Side-chain swaps in a minibinder against UPF0310 protein SAMN04488554_3672

The surface this binder covers on UPF0310 protein SAMN04488554_3672, from Actinomycetota, spans several strands, neighbouring helices and the loop that follows them. It mixes aromatic rings, methionines, alanines and prolines with some polar and charged side chains. The binder is a three-helix protein of 67 residues. Nothing here is measured in an experiment: both structures and binding effects are computed.

Target sequence, possibly one domain of the protein: MTYWVNTVCLDHARVGVREGIVQADHGKPDRLRRLARGDGIVLYSPRTSMRSGTPVQEFTALGHVTDEECYQVQLTATFHPWRRHVNWYRVDPAPVAGLRDRLSFVPEGRSWGMPFRRGLLTIPAADFATIARAMNSSPAMGWAARCRPNELEPRRSSGRRRTVRS

Starting binder: MSIDEVLETAMPHIKEAFKKKGYSDKKAERLVKRIRERLRYFYEKEGVSPSNIALAAFLIIIEIEQQ

At the start, the binder's third helix runs across target Y89, F128 and M141, while its second helix meets target W143 and the loop around L152. Each design is made from, and compared with, the best design so far.

N52Q, in the third helix, is predicted to be harmless but brings no gain, so the starting design stays. The asparagine hydrogen-bonds to target N136 and rests against S138, whereas the longer glutamine only grazes them. That hydrogen bond appears dispensable, although new contacts elsewhere may compensate.

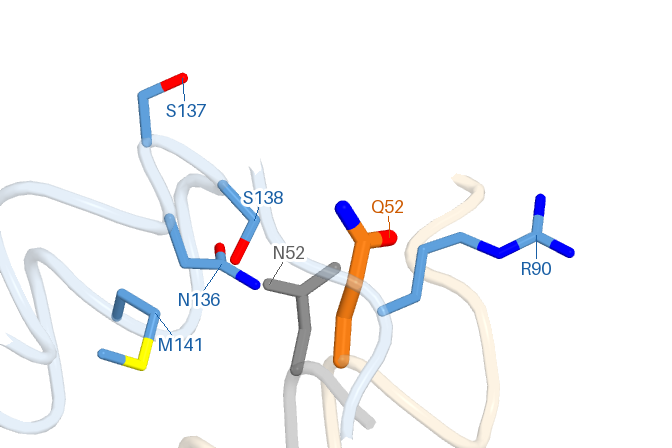
N52Q with the old side chain in gray, the new one in orange, and target residues including R90, N136 and S138 in blue. Only one of the repeated predictions is pictured each time, with dashes for its possible hydrogen bonds; the discussion ignores those that don't recur across predictions.

Pairing F18R in the first helix with I62D in the third gives a large predicted loss, and both are dropped. Binder F18 originally touches target P149, and binder I62 meets target Y3, A125 and A129. The new design cannot be placed reliably on the target. Putting charges against these largely nonpolar partners is a plausible cause, but neither swap is tested alone.

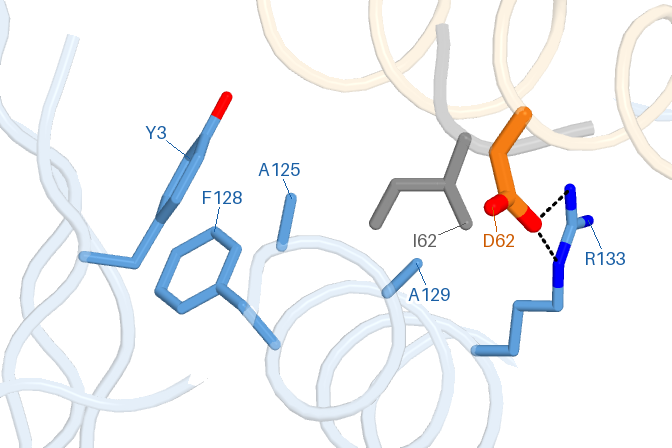
I62D with target Y3, A125, F128 and A129.

With L59M and E65D, both in the third helix, the design is predicted to bind better. Methionine keeps the leucine's contacts with target A129, R133 and M141 and also reaches A144 and A145. Where binder E65 only skims the surface, the shorter aspartate settles against target M1 and Y3 and hydrogen-bonds to Y3. Either change could contribute, and both are carried into the new best design so far.

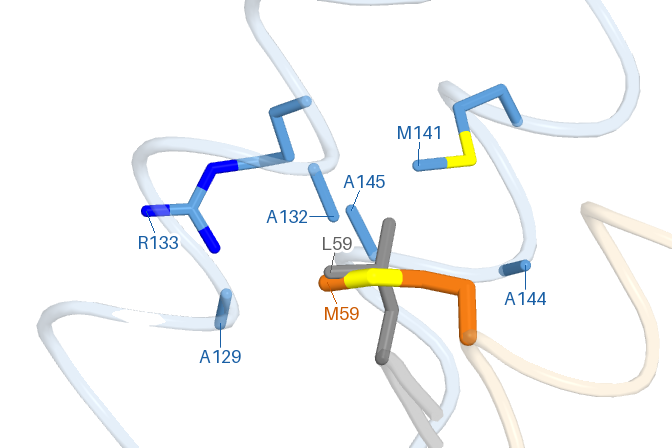
L59M with target A129, R133, M141, A144 and A145.

K27R in the second helix, together with the reversal M59L, has a neutral predicted effect and is not kept. Arginine preserves the lysine's salt bridge to target E153, and leucine now reaches the same target residues as methionine. This hints that the earlier gain owes more to binder D65 than to M59, though K27R clouds the comparison.

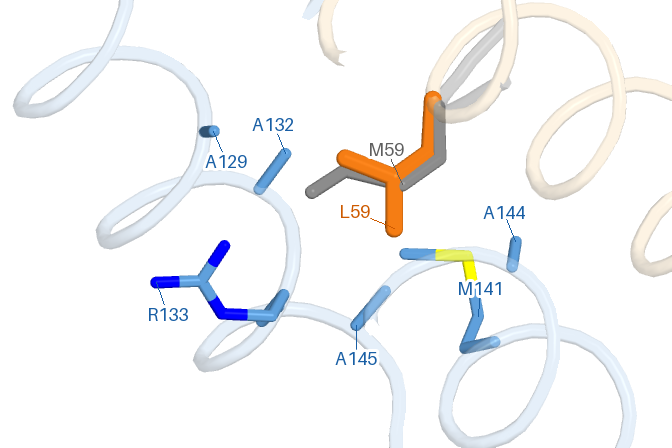
M59L with target A129, R133, M141, A144 and A145.

L55D, in the third helix, is expected to hurt badly. Leucine lies against target Y89, N136 and M141, while aspartate retains only Y89. The binder shifts, and its second helix loses contacts with target W143. A carboxylate probably pays too much for shedding water beside a ring and a methionine, and the leucine stays.

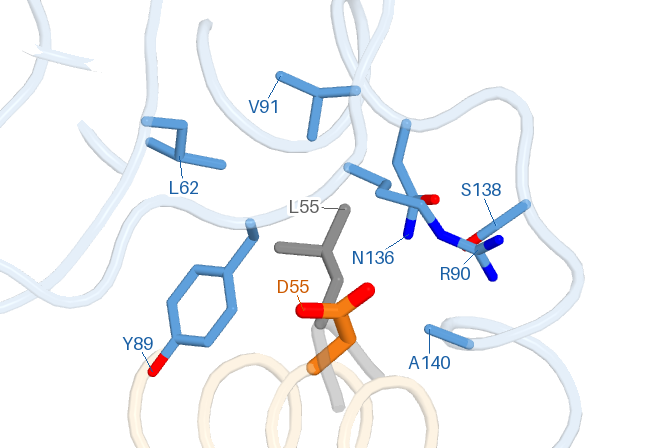
L55D with target L62, Y89, V91 and N136.

R38P, in the second helix, leaves predicted binding about the same and is not adopted. Proline touches target W143, as arginine does. Proline usually strains a helix, and the contacts do not explain why it is tolerated here, but the positive charge seems unnecessary.

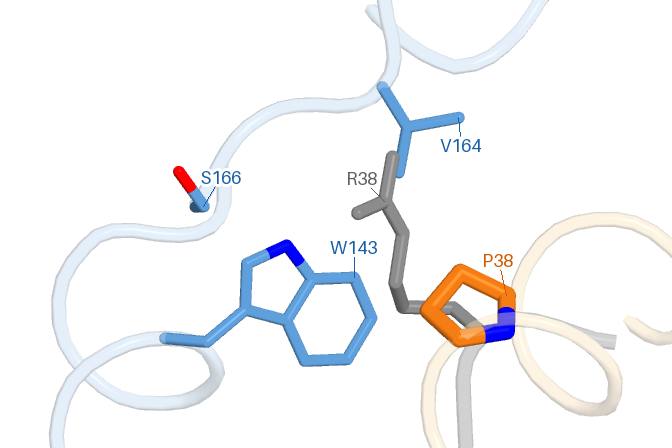
R38P with target W143, V164 and S166.

The third-helix swap I61V is predicted to be harmless, with no advantage that would carry it forward. Both side chains touch target M1, so the extra carbon of isoleucine appears to add little.

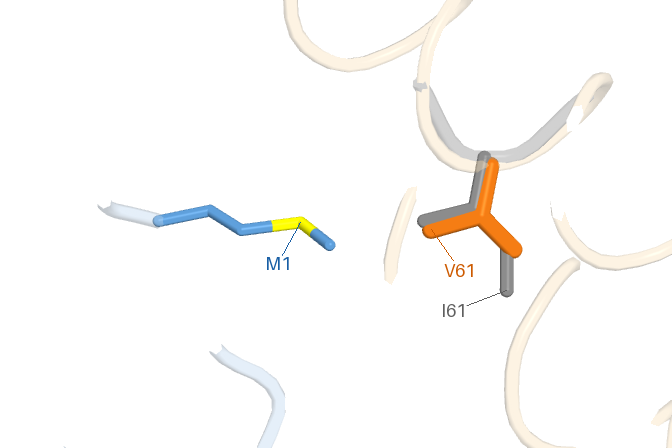
I61V with target M1.

For F58L, in the middle of the third helix, the predicted effect is negative. Phenylalanine spans target M1, L62, H64, Y89 and F128, and leucine no longer reaches L62 or H64. Binder D65 also loses its hydrogen bond to target Y3. The broad, flat ring probably fills this aromatic-rich site better than a smaller branched side chain, and it is retained.

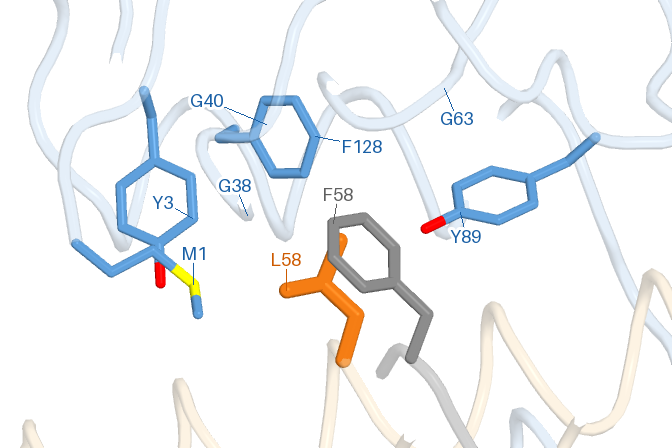
F58L with target M1, Y3, Y89 and F128.

A design combining I14V in the first helix with the reversal D65E is predicted to bind worse and is set aside. Neither residue at binder position 14 has a steady contact with the target. Glutamate at 65 still touches target M1 and hydrogen-bonds to Y3, but lacks the aspartate's close fit against Y3. That agrees with a preference for the shorter acid, although valine could also weaken the binder's own core.

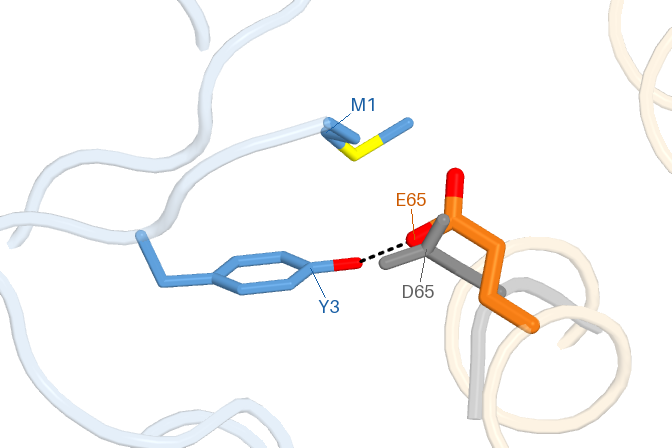
D65E with target M1 and Y3.

L55G, in the third helix, is predicted to be very harmful and is discarded. With no side chain, the position scarcely reaches target Y89 and M141 and loses N136, and binder N52 loses its hydrogen bond too. Since glycine adds no charge, the results for glycine and aspartate together suggest that the site needs the nonpolar bulk of leucine.

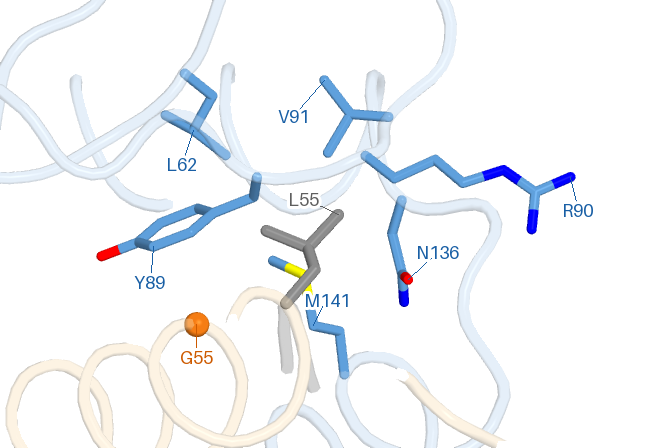
L55G with target L62, Y89, N136 and M141.

E46R, in the second helix, makes little predicted difference, so the glutamate remains. Arginine leans on target P139, which glutamate only brushes, while binder I35 loses touch with target W143. Tolerance of a charge reversal suggests a peripheral position.

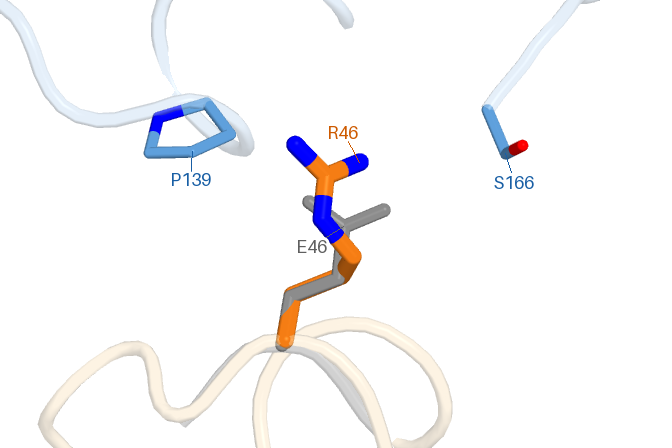
E46R with target P139 and S166.

E63L, late in the third helix, is a predicted gain. Glutamate forms a salt bridge with target R133 and touches A145. Leucine gives up the bridge, keeps A145 and adds target P149. Elsewhere, binder Y23 and L31 meet target N150 and binder M59 reaches target A132, while some second-helix contacts lapse. An exposed salt bridge is often worth little because water competes for both charges, so covering alanine and proline with leucine is plausibly the better trade. This becomes the best design so far.

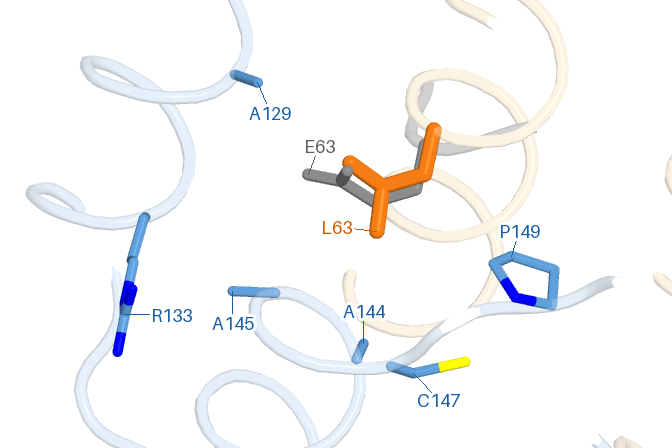
E63L with target R133, A145 and P149.

With F58I in the third helix, the design is predicted to bind far worse, and phenylalanine stays. Isoleucine holds on to target Y89 but loses M1, L62, H64 and F128. It branches closer to the backbone than leucine and probably reaches less deeply into the site. Being hydrophobic does not appear to be enough here.

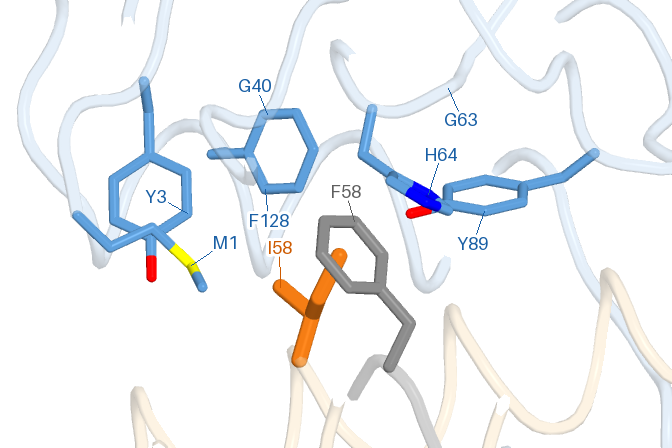
F58I with target M1, H64, Y89 and F128.

R38I in the second helix and A54I in the third together have a strongly negative predicted effect, and neither is kept. Binder I38 retains target W143 and adds L152, while binder I54 touches target Y89 as alanine does. However, binder F58 loses target L62, binder M59 loses target A132, and binder D65 loses target M1. Because position 38 tolerates even proline, crowding at 54 is the likelier cause, though that swap is not tested alone.

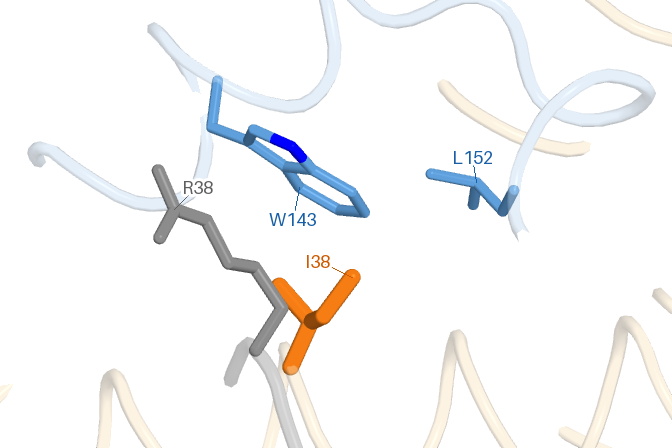
R38I with target W143 and L152.

The second-helix pair R34S and F42Y is expected neither to help nor to hurt, and is not carried forward. Arginine lies along target L152 and P154, whereas serine loses P154 but hydrogen-bonds to the L152 backbone. Tyrosine covers target P139, A140 and W143 just as phenylalanine does, so either ring seems to suit that patch.

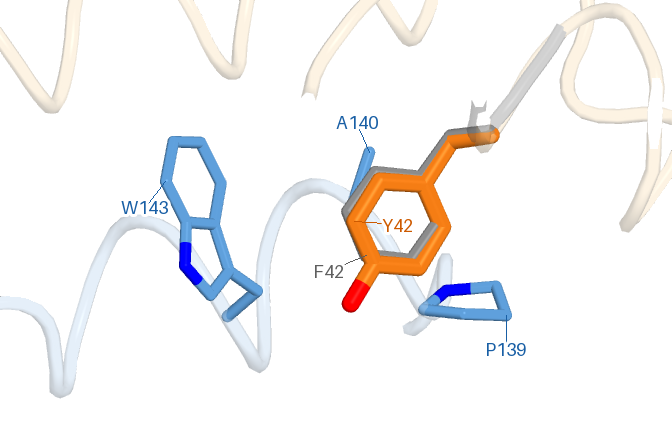
F42Y with target P139, A140 and W143.

Y23P, in the loop after the binder's first helix, is predicted to bind about equally well, and tyrosine is retained. Proline keeps only a trace of the tyrosine's contact with target N150. Binder K27 gains a hydrogen bond to the backbone of that same residue, which may offset the loss.

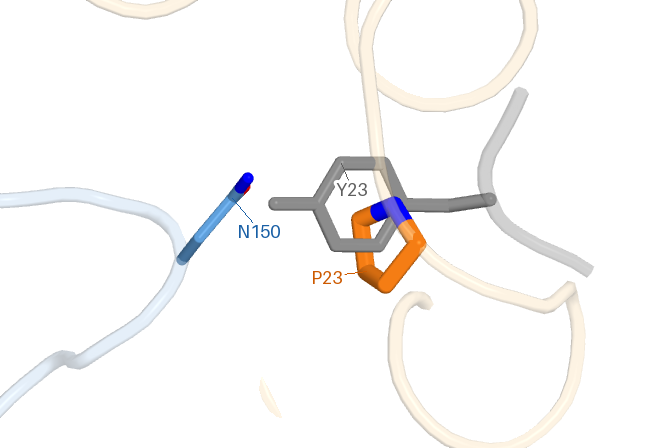
Y23P with target N150.

Making F58L and M59I together in the third helix gives a predicted loss, and both are dropped. Leucine again fails to reach target L62 and H64, and isoleucine lacks the methionine's contacts with target R133 and A145. F58L alone is already predicted to be harmful in an earlier design, so any added cost of M59I is uncertain.

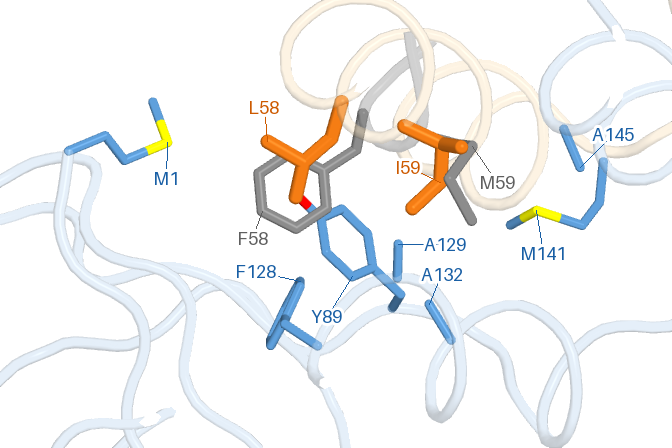
F58L and M59I with target M1, Y89, F128, A129 and M141.

The best design overall carries L59M, E63L and E65D. Its interface is modelled with confidence, and it is predicted to bind far better than the starting design.

Final binder: MSIDEVLETAMPHIKEAFKKKGYSDKKAERLVKRIRERLRYFYEKEGVSPSNIALAAFMIIILIDQQ

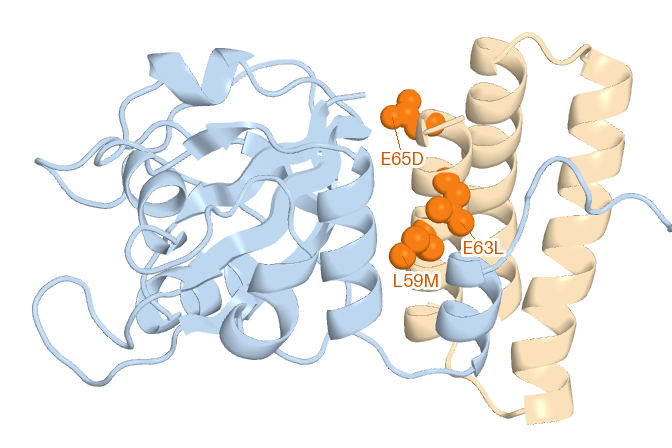
The whole final complex, with the target in pale blue, the binder in pale orange and the side chains that differ from the start as orange spheres.

The predictions favor a binder whose third helix carries the interface on a mostly nonpolar face. The clearest preferences are leucine at 55, against target Y89 and M141, and phenylalanine at 58, reaching target L62, H64 and F128. Leucine is favored over glutamate at 63, beside target A145 and P149. Paired swaps suggest, less firmly, methionine or leucine at 59, a small residue at 54, and aspartate at 65 to meet target Y3. The binder's second helix, which covers target W143 and nearby loop residues, appears more tolerant of change.

The same predictions argue against aspartate or glycine at binder position 55 and against replacing the ring at 58 with leucine or isoleucine. Charges at binder positions 18 and 62 together, or isoleucines at 38 and 54 together, are also expected to hurt badly.